Mutating a minibinder against a putative ferredoxin subunit

The binder covers a surface made mostly of loops on a putative ferredoxin subunit from Gammaproteobacteria. An acidic patch lies beside a stretch of exposed backbone, with histidines and nonpolar side chains nearby.

Target sequence: MNTVENREAIVATSAQYVPLCPADALAPGEMSRFDPEGMDPIVLCNYQGDYYALEDECTHAIASMAEGEFVEDQLVCPVHGGRFCVTTGAATKLPCRQALKTWPISIVDGVVCLQID

Starting binder, 66 residues: MRRVSFEEYRRVLRKNLRRMVGAREADRLIDGFTEEDQEELERIEEEGGSYYDSEYILEWLERRLQ

The binder's first helix runs past target Asp40, Glu55 and the loop from Glu57 to Ile62. Binder residues 52 to 54, leading into the fourth helix, meet the same loop, while the amino terminus rests on target Pro78 and Val79. All structures here are predicted, and every effect on binding is a computed judgment of the modelled interface rather than a measurement.

The first design puts arginine in place of Tyr52, a binder loop residue that lies against target Ile62 and Val79 and shares a backbone hydrogen bond with Ile62. Predicted affinity rises, making this the incumbent, the best design so far and the base for further mutations. Arginine keeps the backbone bond and the Val79 contact but stops packing against Ile62, and binder Asp53 loses its hydrogen bond to target His60. The contacts do not explain the gain, though positive charge may suit this acidic target.

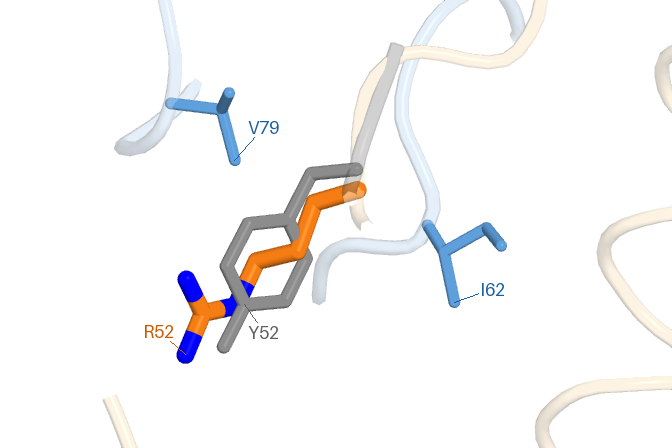
Arginine (orange) in place of binder Tyr52 (gray), with target Ile62 and Val79 in blue. These views use one predicted model apiece and draw its polar contacts as dashes; the text counts only contacts that most of the models share.

Leucine goes in place of Val12, which sits on the first helix against target Glu57 and Ile62. The mutation is computed to be unfavorable. Leucine touches the same residues, while binder Asn16 loses contact with target Thr59 and binder Asp53 regains its bond to target His60. The larger side chain may nudge the helix out of position.

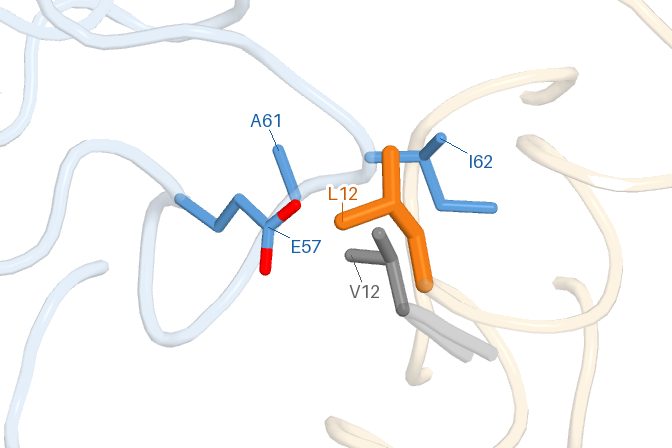
Leucine in place of Val12, with target Glu57, Ala61 and Ile62.

On the binder's fourth helix, glutamine in place of Glu55 accompanies arginine in place of Ile57. In the incumbent, the old residues only graze target His60 and Ile62, respectively. Predicted affinity falls sharply, and the binder cannot be placed reliably. Such light contacts hardly explain this; the isoleucine may instead support the binder's own fold.

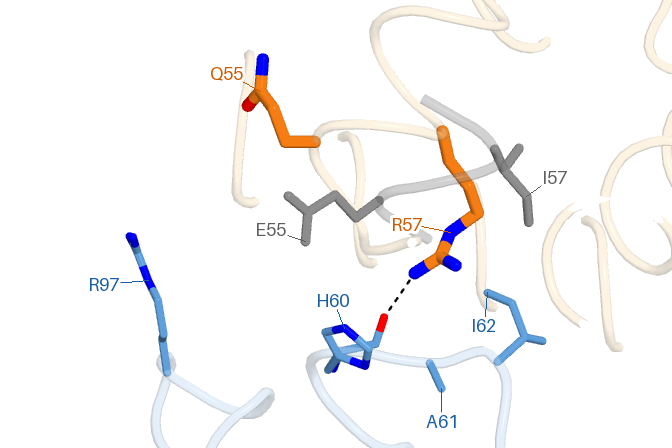
Glutamine and arginine in place of binder Glu55 and Ile57, with target His60, Ile62 and Arg97.

The next design has leucine in place of Arg19 and valine in place of Arg52. The former arginine forms a salt bridge with target Glu55 and touches Thr59 and Gln98, while the latter meets target Val79 and the Ile62 backbone. The pair is computed to be strongly unfavorable, leaving no trustworthy pose. Lost positive charge or a branched residue straining the loop could be responsible.

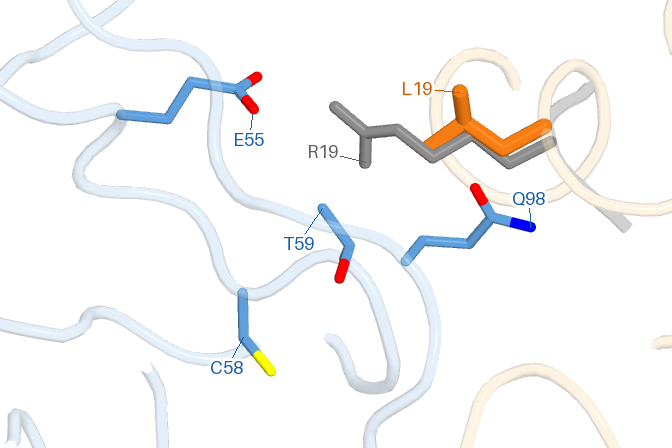
Leucine in place of Arg19, with target Glu55, Thr59 and Gln98.

Glutamine in place of that same Arg19 comes with valine in place of Ser54, which hydrogen bonds to the backbone of target His60 through both its backbone and its hydroxyl. Predicted affinity falls. Glutamine keeps only target Gln98, and valine rests against His60 and Ala61 without the serine's bonds, although binder Asp53 gains one to target His80. Nonpolar contact may be a poor substitute for those bonds, but neither mutation is isolated.

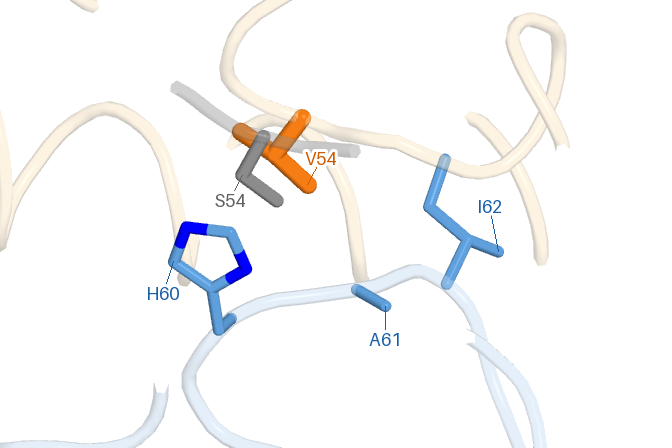
Valine in place of Ser54, with target His60, Ala61 and Ile62.

Histidine goes in place of both Met1, which covers target Pro78 and Val79, and Lys15, which reaches from the first helix to form salt bridges with target Asp40, Glu55 and Glu57. A large fall in predicted affinity follows, and the bound arrangement becomes uncertain. A short, mostly neutral histidine probably cannot serve the acidic patch as lysine does, though the terminal mutation may contribute.

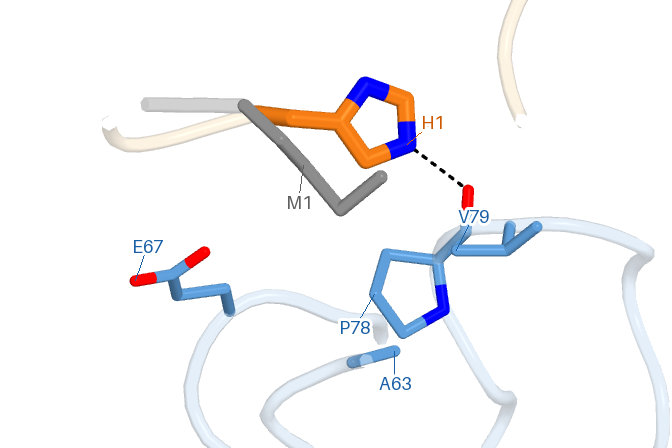
Histidine in place of Met1, with target Glu67, Pro78 and Val79.

Another design pairs alanine in place of Leu13, a contact of target Ile62, with threonine in place of the salt-bridging Lys15. This is computed to be highly unfavorable. Alanine scarcely reaches Ile62 and threonine finds no steady partner, while binder Ile57 settles against Ile62. The loss of both charge pairing and nonpolar cover is the likely cause.

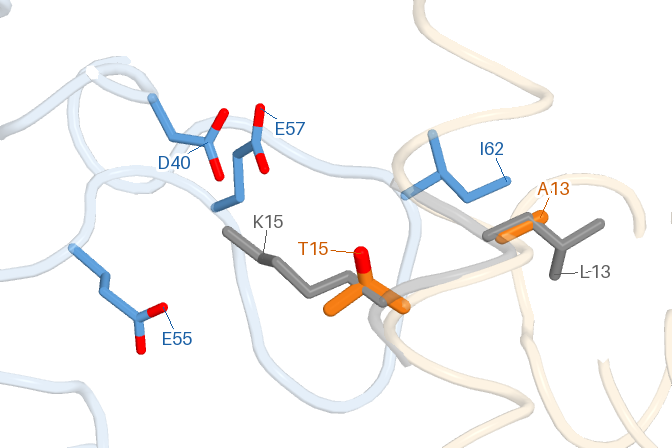
Alanine and threonine in place of Leu13 and Lys15, with target Asp40, Glu55, Glu57 and Ile62.

Lysine in place of Arg52 and alanine in place of Ser54 alter the residues bonded to the target backbone at Ile62 and His60. Predicted affinity falls steeply. The backbone-to-backbone bonds survive, and lysine touches target Ile62 and Val79, but the hydroxyl's bond is gone. Binder Met1 also leaves Val79, and binder Asn16 loses target Thr59 and Ala61, suggesting that these conservative mutations together loosen the wider interface.

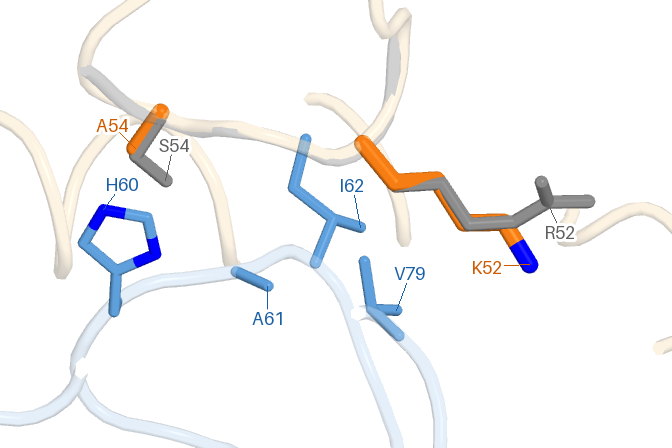
Lysine and alanine in place of Arg52 and Ser54, with target His60, Ile62 and Val79.

On the first helix, tryptophan goes in place of Tyr9, which leans on target Ile62, and glutamate in place of Arg11, which pairs with target Asp40 and Glu57. The combination is computed to be very unfavorable and yields no dependable complex. Glutamate would probably be repelled by the acidic patch, and tryptophan may add crowding.

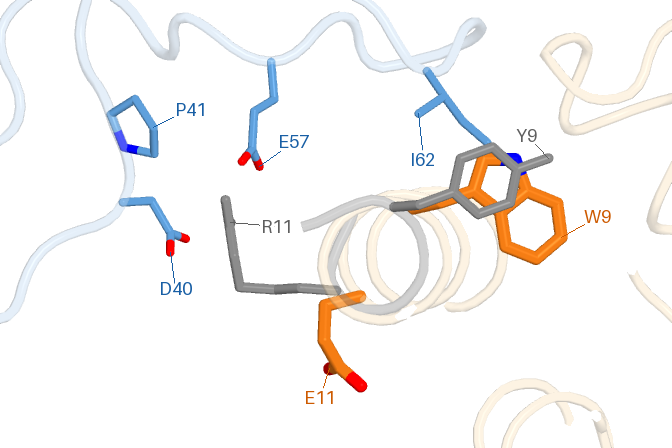
Tryptophan and glutamate in place of Tyr9 and Arg11, with target Asp40, Glu57 and Ile62.

Methionine in place of Arg52, the neighbor of target Ile62 and Val79, is combined with glutamine in place of binder Glu55, which brushes target His60. Predicted affinity falls far below the incumbent's, with no settled pose. Both designs containing this glutamine fare badly, so the glutamate may matter more than its contact suggests, but each carries another mutation.

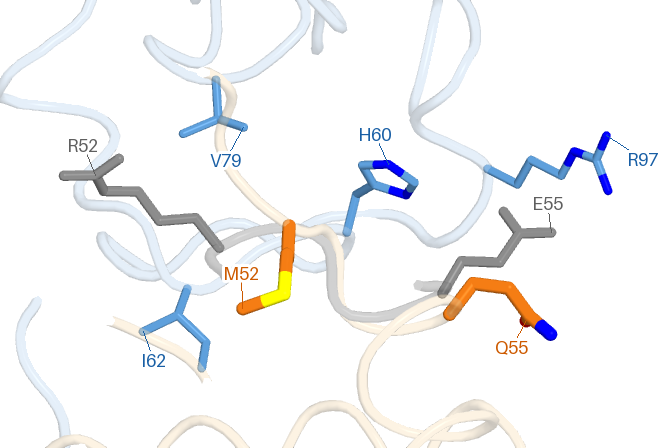
Methionine and glutamine in place of binder Arg52 and Glu55, with target His60, Ile62, Val79 and Arg97.

Next come asparagine in place of Arg11, the partner of target Asp40 and Glu57, and phenylalanine in place of Arg52, beside target Val79. Together they are computed to be strongly unfavorable, and the binder's position is unresolved. Since the similar tyrosine supports an interface at position 52 in the starting binder, the missing Arg11 salt bridges are a plausible contributor.

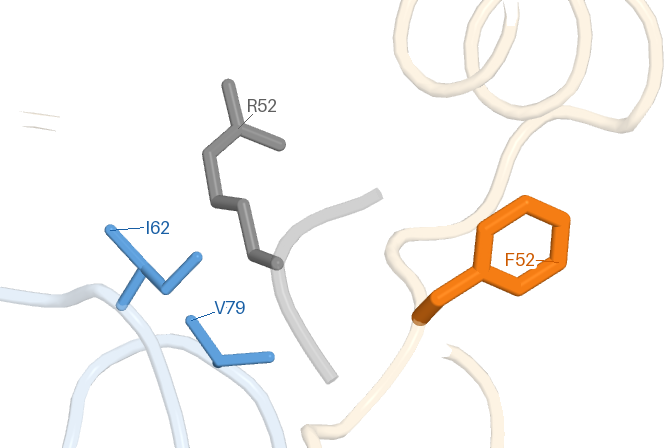
Phenylalanine in place of Arg52, laid onto the incumbent's pose, with target Ile62 and Val79.

Tryptophan in place of Asn16 comes with methionine in place of binder Ile57. The asparagine, on the first helix, hydrogen bonds to the backbone of target Cys58 and Ala61 and touches Thr59; the isoleucine just reaches target Ile62. Predicted affinity falls heavily, and no reliable pose emerges. A bulky indole seems unlikely to fit where a small amide bonds so closely to the loop.

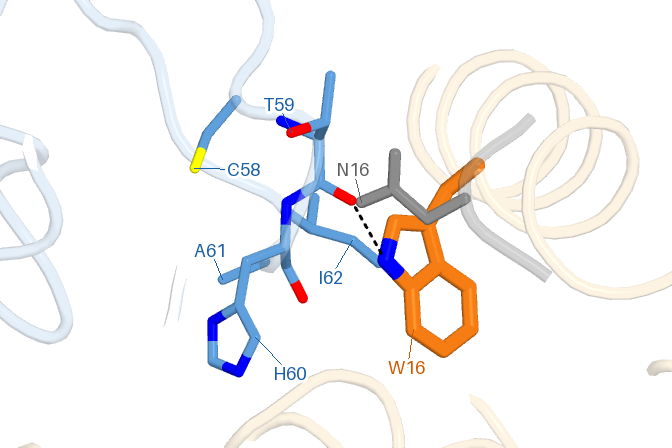
Tryptophan in place of Asn16, with target Cys58 through Ile62.

Arginine in place of Val12, against target Glu57 and Ile62, is tried alone. It is computed to be very unfavorable. Arginine retains both contacts and even forms a salt bridge with Glu57, but it also approaches target Arg33. Repulsion may contribute, and the earlier leucine result suggests that this position has little spare room.

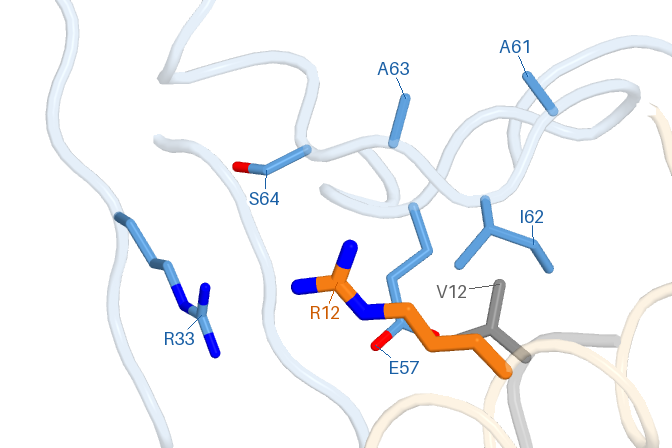
Arginine in place of Val12, with target Arg33, Glu57 and Ile62.

Histidine goes in place of Arg19, which contacts target Glu55, Thr59 and Gln98, and glutamine in place of Glu42, a third-helix residue with no steady target contact. Predicted affinity rises, and both mutations join Arg52 in the incumbent. Histidine keeps only Gln98, while binder Met20 now lies against target His60. The salt bridge at position 19 thus appears dispensable. The gain could come from the new packing or from removing a negative charge at position 42.

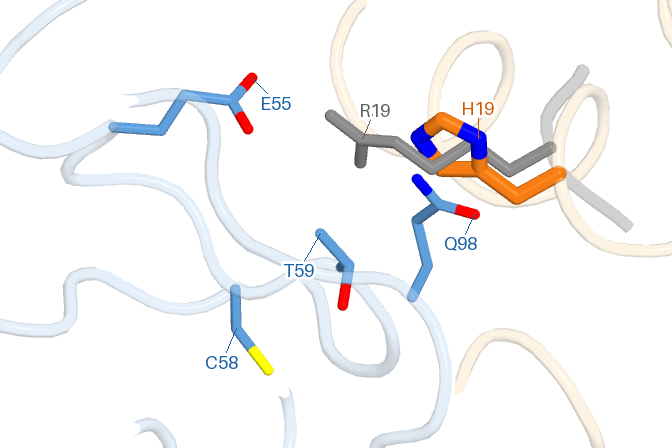
Histidine in place of Arg19, with target Glu55, Thr59 and Gln98.

Leucine in place of Met1 changes the residue over target Pro78 and Val79. Predicted affinity is essentially unchanged, so methionine stays. Leucine keeps Pro78 and trades Val79 for target Glu67, suggesting some latitude among nonpolar side chains here.

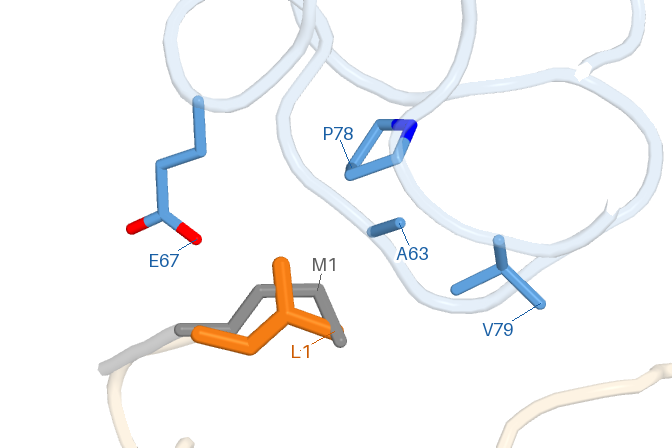
Leucine in place of Met1, with target Glu67, Pro78 and Val79.

Arginine goes in place of Glu7, a first-helix residue without a lasting target contact. Predicted affinity holds about level, and the incumbent stands. Arginine finds no partner either, so extra positive charge alone does not appear to be enough.

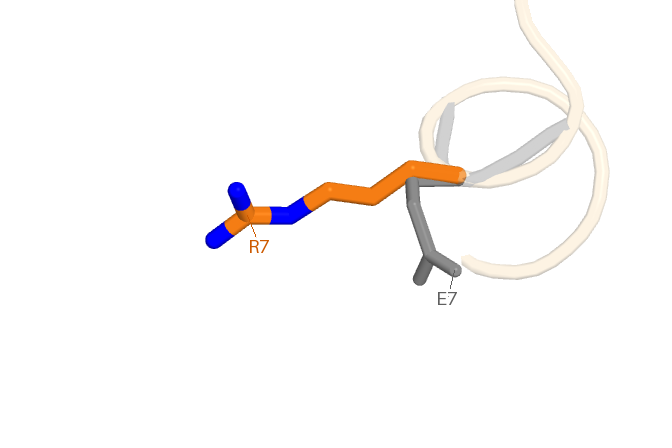
Arginine in place of Glu7, with no target residue near enough to draw.

Leucine in place of Val4, in the opening loop, is paired with alanine in place of Leu17, on the first helix. Neither old residue touches the target consistently. The pair is computed to be favorable and enters the incumbent. The new leucine just grazes target Ile62 and alanine makes no steady contact, while binder Arg2 loses a salt bridge to target Glu67 and binder Glu55 comes off target His60. These contacts do not account for the gain, which may reflect repacking within the binder.

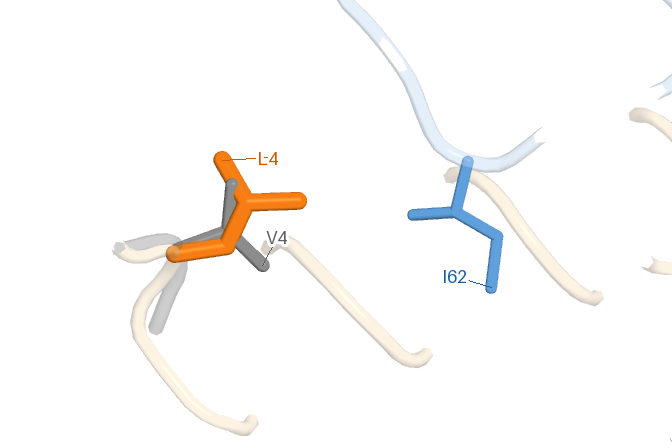
Leucine in place of Val4, with target Ile62.

Phenylalanine in place of Lys15 and glutamine in place of Asn16 change the residues that engage the target's acidic patch and the backbone of its Cys58 and Ala61. Predicted affinity falls sharply, leaving the complex without a credible pose. Phenylalanine cannot form salt bridges, and the longer amide may overshoot its backbone partners.

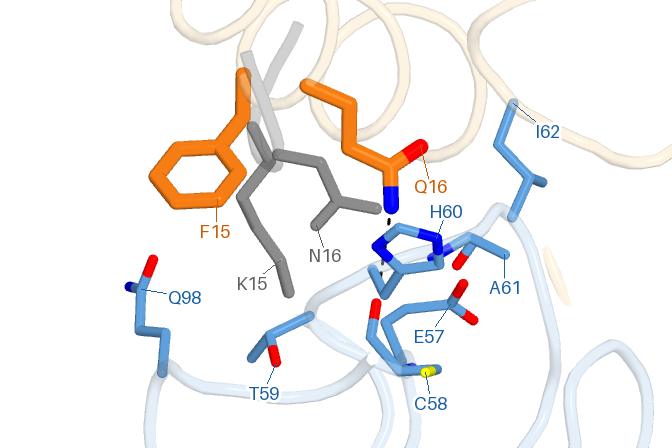
Phenylalanine and glutamine in place of Lys15 and Asn16, with target Glu57, Cys58, Thr59 and Ala61.

Leucine in place of Met1, which now touches target Glu67, Pro78 and Val79, is combined with threonine in place of Ser54, the partner of target His60. The design is computed to be roughly neutral and is not kept. Leucine again gives up Val79, while threonine preserves the serine's hydrogen bonds. Set beside the valine and alanine designs, this suggests that the hydroxyl is what matters at position 54.

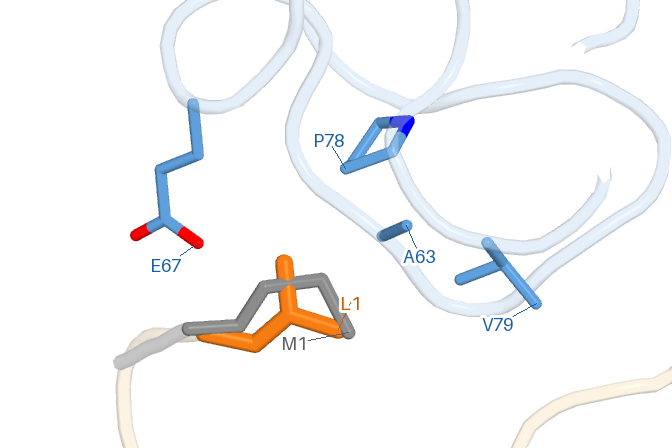
Leucine in place of Met1, with target Ala63, Glu67, Pro78 and Val79.

The best design overall carries leucine in place of Val4, alanine in place of Leu17, histidine in place of Arg19, glutamine in place of Glu42 and arginine in place of Tyr52. Its predicted affinity is far above that of the starting binder, and its interface is modelled with confidence.

Final binder: MRRLSFEEYRRVLRKNARHMVGAREADRLIDGFTEEDQEELQRIEEEGGSYRDSEYILEWLERRLQ

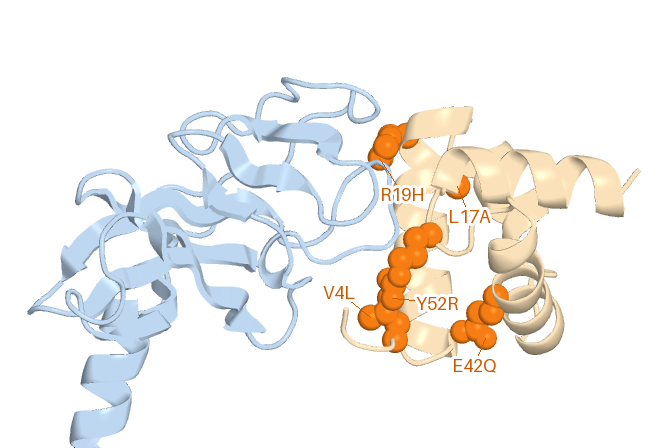
The final complex, with the target pale blue, the binder pale orange and the mutated side chains as orange spheres.

Against this target, the predictions favor long, positive side chains at binder positions 11 and 15, facing target Asp40, Glu55 and Glu57. They also favor small polar groups that bond to the exposed target backbone: asparagine at 16 for Cys58 and Ala61, and serine or threonine at 54 for His60. These preferences are inferred from paired mutations. Target Ile62 is covered by binder Tyr9, Val12 and Leu13, with the compact valine preferred to leucine or arginine. At position 52, arginine is the best residue tried, keeping a backbone bond to Ile62 while lying against target Val79.

The edges look more forgiving, accepting methionine or leucine at position 1 over target Pro78 and histidine at 19 beside target Gln98. The predictions argue against removing or reversing the charges that face the acidic patch, enlarging positions 12 or 16, or dropping the hydroxyl at 54, and they suggest caution with binder Glu55 and Ile57 despite their slight contact with the target.